# Mutating a nanobody against a Zooshikella DUF413 protein

The target is a DUF413 domain-containing protein from Zooshikella, and the sequence here may be just one domain of it.

Target sequence: MSTATLSQSFNTVKRFFDDVHFPYGFQRSGFFSIRESNTLTSIGDALKALSEGSREPQSDEETNFVRVVRGEAAPSTFVEKTWMKYLNKINMEDAYTAVYFDED

Starting nanobody (VHH): QVQLVESGGGLVQAGGSLRLSCAASGFTIDVWRMEWYRQAPGKEREGVAAISTDGHGTRYADSVKGRFTISRDNAKNTVYLQMNSLKPEDTAVYYCNVGLFLGTTPLVSYWGQGTQVTVSA

The target's site is mostly helical, taking in Lys48, Ser51, Glu52, Arg70 and a stretch from Trp83 to Glu93, with loop residues such as Gly71, Pro75 and Tyr96 alongside. Numbering runs sequentially along each chain and follows no antibody scheme.

All structures and binding effects here are computed predictions, and none has been measured. Each mutant is made from and compared with the baseline, the best design so far.

## V31Y

Q: How does V31Y, in CDR1, change predicted binding?

A: It boosts it. Like valine, the binder's Tyr31 rests on the target's Pro75 and hydrogen-bonds through its backbone to Asn88, but it also reaches Ala74. The binder's Arg33 gains contact with that same asparagine. Broader packing may explain the gain, and this mutant becomes the baseline.

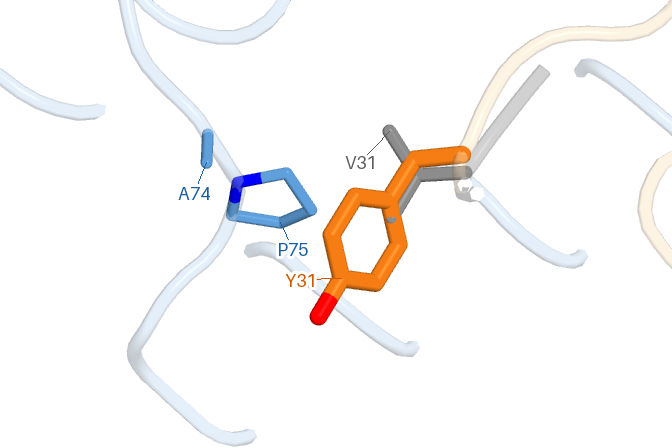
V31Y beside the target's Ala74 and Pro75, with the old side chain gray, the new one orange and target residues blue. Dashes in these pictures mark polar contacts in a single prediction; only those that persist from model to model count as bonds in the text.

## Y31K

Q: Does Y31K render the binder less effective in the model?

A: Yes, far less, and no reliable bound structure emerges. A flexible, charged lysine probably suits the target's nonpolar Ala74 and Pro75 poorly. Tyrosine stays.

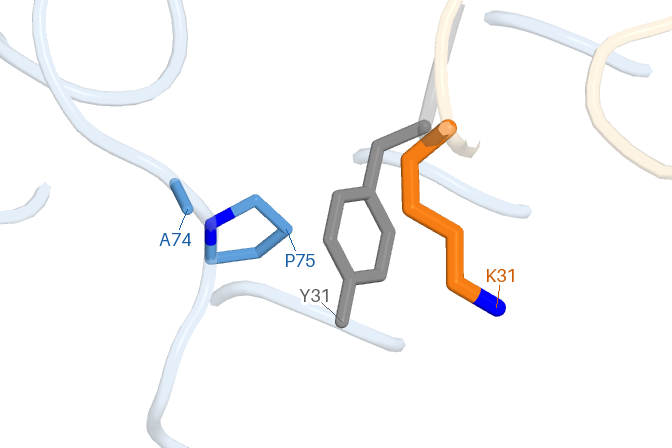
Y31K laid onto the earlier design's pose, near the target's Ala74 and Pro75.

## F101Q/L107Y

Q: Does the CDR3 mutant F101Q/L107Y lose or gain predicted affinity?

A: It loses a great deal and has no dependable placement. In the baseline, the binder's Phe101 backbone bonds to the target's Asn91, while its Leu107 lies against the target's Ser51 and Leu87. Glutamine adds polarity and tyrosine adds bulk, but their effects cannot be separated.

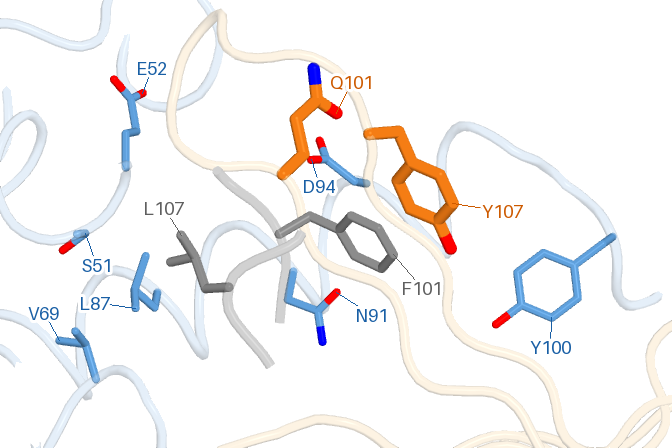
F101Q/L107Y with nearby target residues, including Ser51, Leu87 and Asn91.

## V108I

Q: What does V108I do to modelled binding?

A: It leaves it about as is. Both side chains at this CDR3 position lean on the target's Arg70, and the extra carbon finds no new partner. The baseline keeps valine.

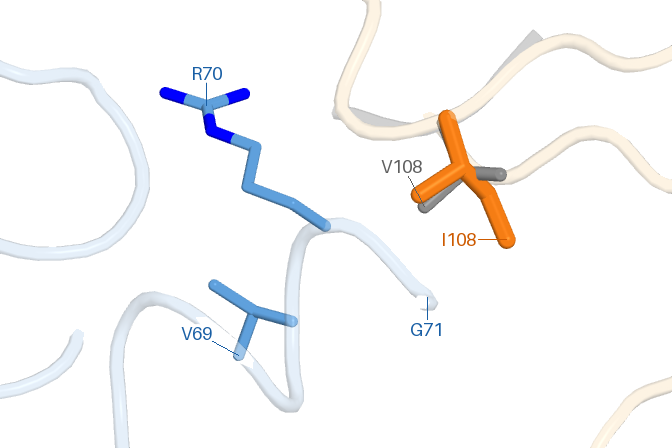
V108I near the target's Val69, Arg70 and Gly71.

## Y31V/L100I

Q: Is Y31V/L100I expected to make the binder less effective?

A: Yes, much less, with no trustworthy pose. The binder's Leu100, in CDR3, had nestled against the target's Met84, Leu87, Asn88 and Asn91. Isoleucine branches closer to the backbone and may fit that helix badly. However, the mutant also gives up the tyrosine that helped at position 31, so neither mutation can take all the blame.

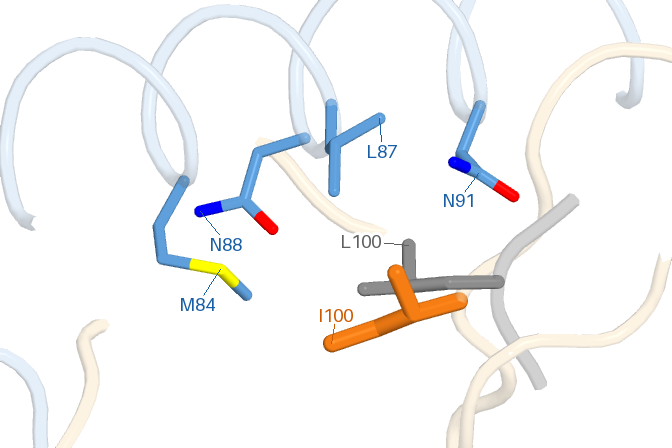
L100I against the target's Met84, Leu87, Asn88 and Asn91.

## L100Y

Q: Could you tell me whether L100Y loses or gains computed affinity?

A: Neither, to any clear degree. The binder's Tyr100 keeps the target's Leu87, Asn88 and Asn91 and adds a hydrogen bond to Asn88, but leaves Met84.

The pose also shifts. The binder's Phe27 and Trp32 pick up the target's Gly71 and Val69, respectively. Its Arg33 gains a bond to the backbone of the target's Asn91, while losing its backbone bond to Asn88 and its packing on both asparagines. The trades seem to cancel, and leucine stays.

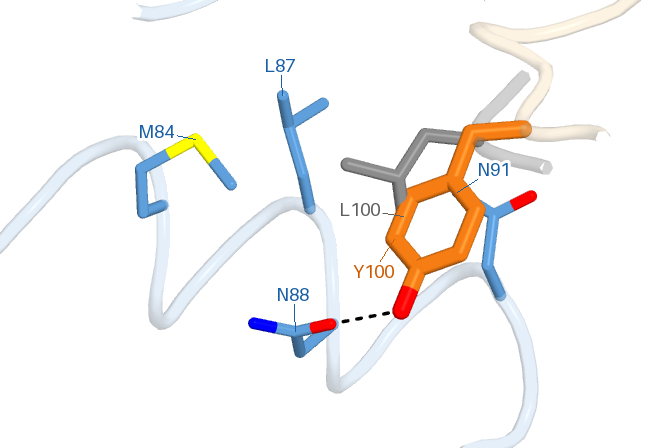
L100Y beside the target's Met84, Leu87, Asn88 and Asn91.

## L100P

Q: Briefly, how does L100P affect predicted binding?

A: It erodes it severely, and the model cannot place the binder with confidence. Proline probably lacks the reach of leucine or tyrosine toward the target's Leu87, Asn88 and Asn91. It also constrains the backbone next to the binder's Phe101, which bonds to that helix.

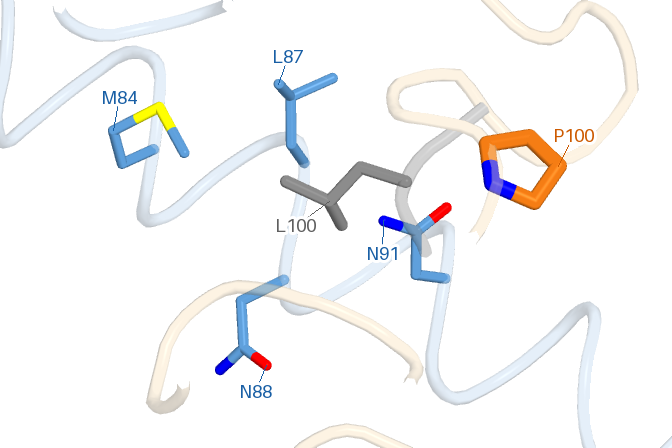
L100P facing the target's Met84, Leu87, Asn88 and Asn91.

## Y31T/V48M

Q: Does Y31T/V48M weaken the binder in the model?

A: No, it makes it more effective. The binder's Thr31 lets go of the target's Ala74 but retains Pro75 and the backbone bond to Asn88. In the framework, the binder's Val48 had no steady contact, whereas Met48 just brushes the target's Tyr96. These small changes do not reveal which mutation helps. Both enter the baseline.

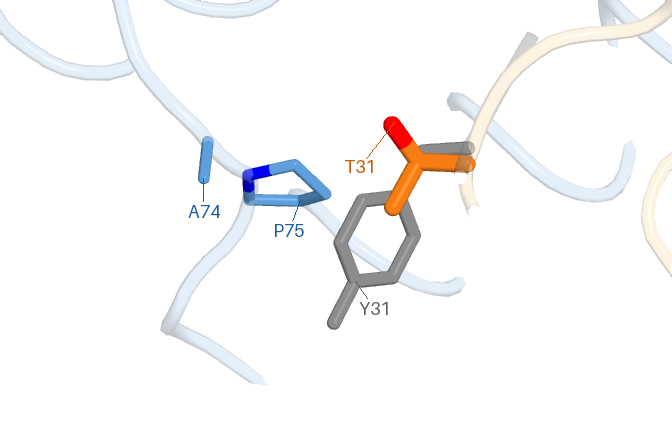
Y31T next to the target's Ala74 and Pro75.

## S52G/L100Y

Q: Is S52G/L100Y predicted to lose or gain affinity?

A: It loses heavily, with no convincing complex. Glycine removes the CDR2 side chain that touched the target's Met92, while tyrosine replaces the leucine on Leu87, Asn88 and Asn91. L100Y alone was neutral on an earlier baseline, so glycine, the combination or the changed background could be responsible.

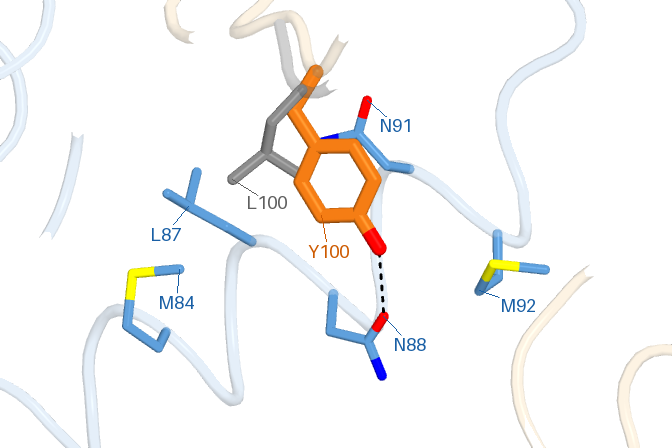
L100Y with the target's Met84, Leu87, Asn88, Asn91 and Met92.

## V108I

Q: How does V108I change computed binding on the current baseline?

A: It erodes it sharply. The binder's Ile108 still meets the target's Arg70, and its Tyr110 even gains a hydrogen bond to that arginine's backbone. The contacts do not explain the drop. A mutation that looks neutral in one background need not stay so in another, and valine remains.

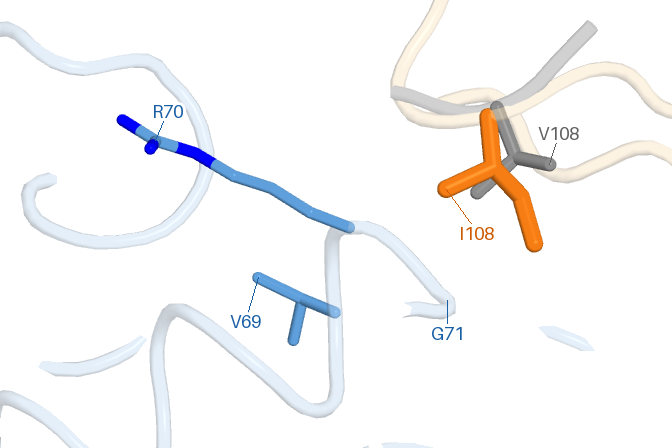
V108I alongside the target's Val69, Arg70 and Gly71.

## I51L/L107Y

Q: Does I51L/L107Y make for a less effective binder, as modelled?

A: Yes, by a wide margin, and its position becomes uncertain. The binder's Ile51, in CDR2, only grazed the target's Met92, while its Leu107 sat on the target's Ser51 and Leu87. Both mutants carrying L107Y fare badly, which suggests crowding by the ring, though neither tests it alone.

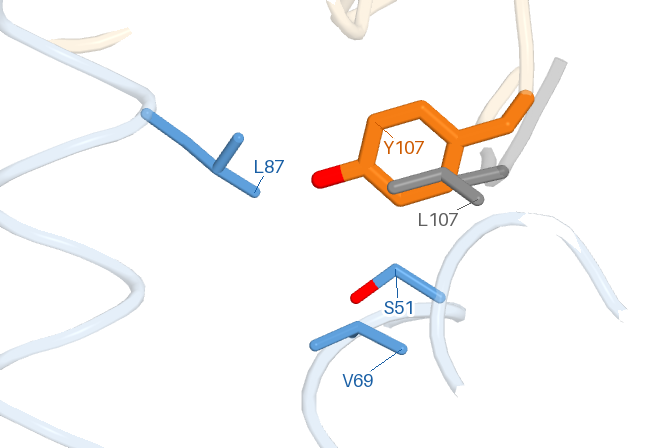
L107Y near the target's Ser51, Val69 and Leu87.

## F101I

Q: Does F101I lose or gain expected affinity relative to the baseline?

A: It gains. The binder's backbone bond to the target's Asn91 persists and no new contact appears, so the reason is unclear. Isoleucine may favor a loop shape that presents this bond well. F101I joins the baseline.

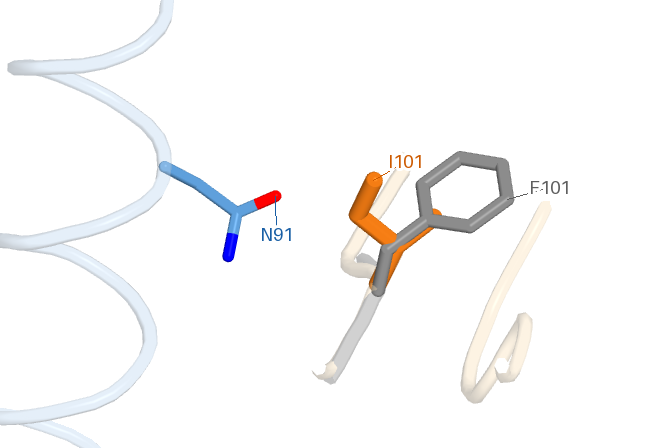
F101I beside the target's Asn91.

## Y110W

Q: What does Y110W do to predicted binding?

A: It erodes it greatly, leaving no reliable pose. The binder's Tyr110, in CDR3, only skims the target's Arg70 and Gly71. The larger tryptophan might crowd this edge or disturb the binder's own loop. Tyrosine is kept.

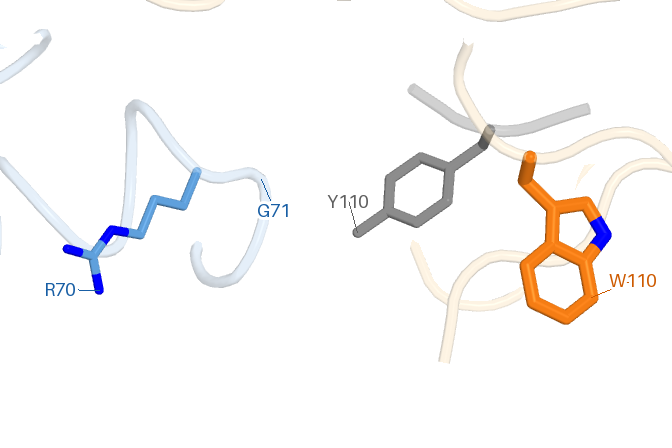
Y110W laid onto the earlier design's pose, by the target's Arg70 and Gly71.

## M48S

Q: Is the binder predicted to be less effective with M48S?

A: No, about equally effective. In the current baseline, the binder's Met48 hydrogen-bonds through its backbone to the target's Tyr96, and serine does the same. The long side chain therefore seems dispensable, but with no clear gain, methionine stays.

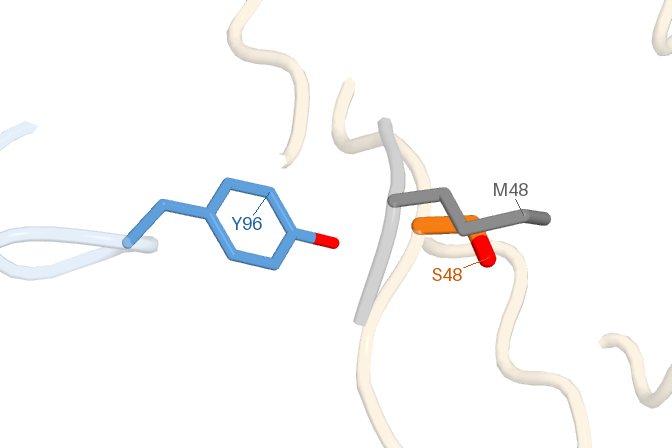
M48S near the target's Tyr96.

## G47L/L100V

Q: Which way does modelled affinity move with G47L/L100V?

A: Steeply down, and no credible pose is found. Leucine adds bulk where the binder's framework Gly47 lightly touched the target's Tyr96. Valine shortens the side chain that covered the target's Leu87, Asn88 and Asn91. Either could be harmful.

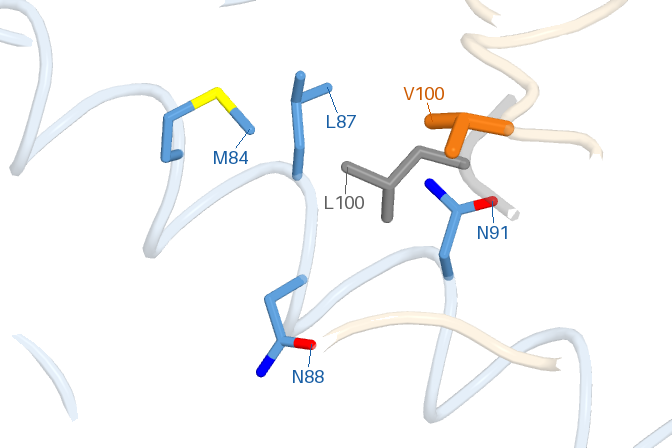
L100V opposite the target's Met84, Leu87, Asn88 and Asn91.

## L102V

Q: How does L102V, in CDR3, alter predicted binding?

A: It erodes it badly, and the bound arrangement is left in doubt. The binder's Leu102 spans the target's Lys48, Glu52 and Leu87, where it can pack on leucine and on the carbon stems of the charged residues. Valine is nonpolar too, but probably has the wrong length and shape.

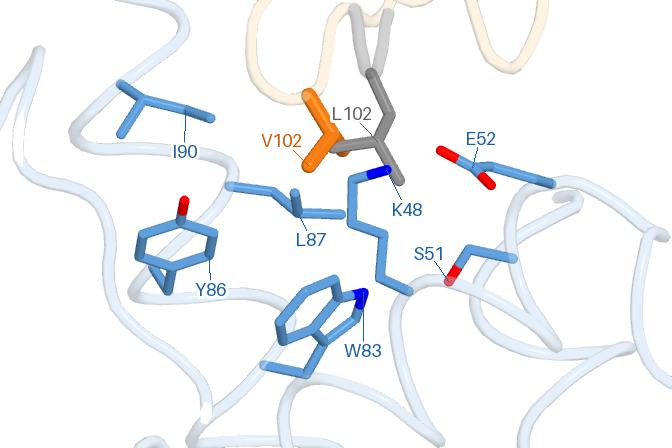
L102V among target residues including Lys48, Glu52 and Leu87.

## M48V/D54T

Q: Does M48V/D54T render the binder less effective in the prediction?

A: Yes, far less. The binder's Val48 has no steady contact, and the backbone bonds from its positions 48 and 49 to the target's Tyr96 both vanish. Its Arg33 also stops packing on the target's Asn88. Position 54, in CDR2, has no steady contact before or after.

Valine, which branches near the backbone, may shape this strand differently from methionine or serine, although D54T could contribute indirectly. Neither mutation is kept.

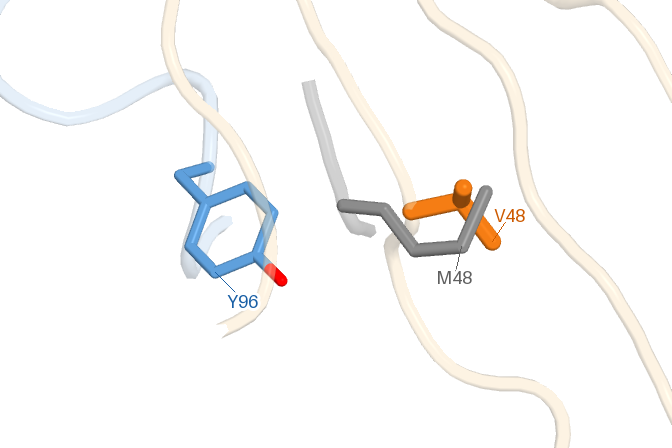
M48V by the target's Tyr96.

## L102Y/T105N

Q: Does the CDR3 mutant L102Y/T105N lose or gain predicted affinity?

A: It loses a lot. The binder's Tyr102 keeps the target's Lys48, Glu52 and Leu87 and adds Trp83, Tyr86 and Ile90. Its Asn105 touches the target's Glu52, as threonine did, and adds a hydrogen bond to that residue's backbone. These contacts do not account for the loss, and they show that touching more of the target need not help.

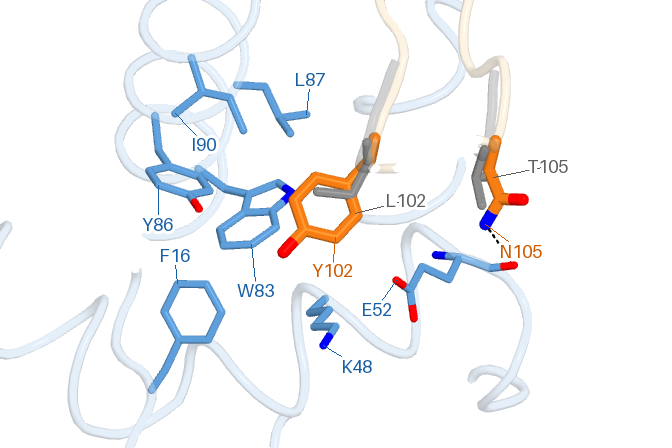
L102Y/T105N with target residues including Lys48, Glu52, Trp83, Tyr86, Leu87 and Ile90.

## The best design

The best design carries V31T/V48M/F101I relative to the start. It is predicted to bind far better than the starting nanobody, and its interface is modelled with confidence.

Final sequence: QVQLVESGGGLVQAGGSLRLSCAASGFTIDTWRMEWYRQAPGKEREGMAAISTDGHGTRYADSVKGRFTISRDNAKNTVYLQMNSLKPEDTAVYYCNVGLILGTTPLVSYWGQGTQVTVSA

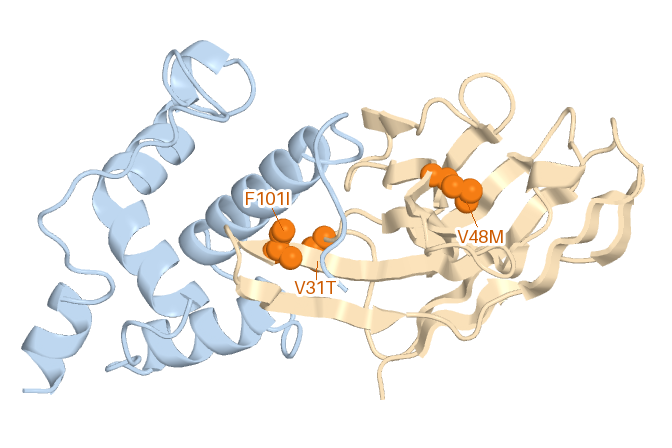
The whole final complex, with the target pale blue, the binder pale orange and the side chains that differ from the start as orange spheres.

## What this target wants from a binder

The predictions favor a CDR3 that lays medium-sized nonpolar side chains on the helices. The binder's Leu100, Leu102 and Leu107 all meet the target's Leu87, and its Val108 rests on the target's Arg70. At binder position 101, isoleucine is preferred to phenylalanine.

They also favor keeping the hydrogen bonds made by the binder's backbone: from Thr31 and Arg33 to the target's Asn88, from Ile101 to Asn91, and from Met48 and Ala49 to Tyr96. Binder position 31 suits an uncharged side chain against the target's Pro75, and position 48 accepts methionine or serine. Further packing comes from the binder's Trp32 on the target's Gly71 and Met84, and its Ala50 and Arg59 on Met92 and Tyr96.

On the binder, the predictions argue against lysine at 31, proline at 100, valine at 102, tryptophan at 110 and, depending on background, isoleucine at 108. Valine at 48, isoleucine or valine at 100, and tyrosine at 102 or 107 are also suspect, though those losses come only from double mutants.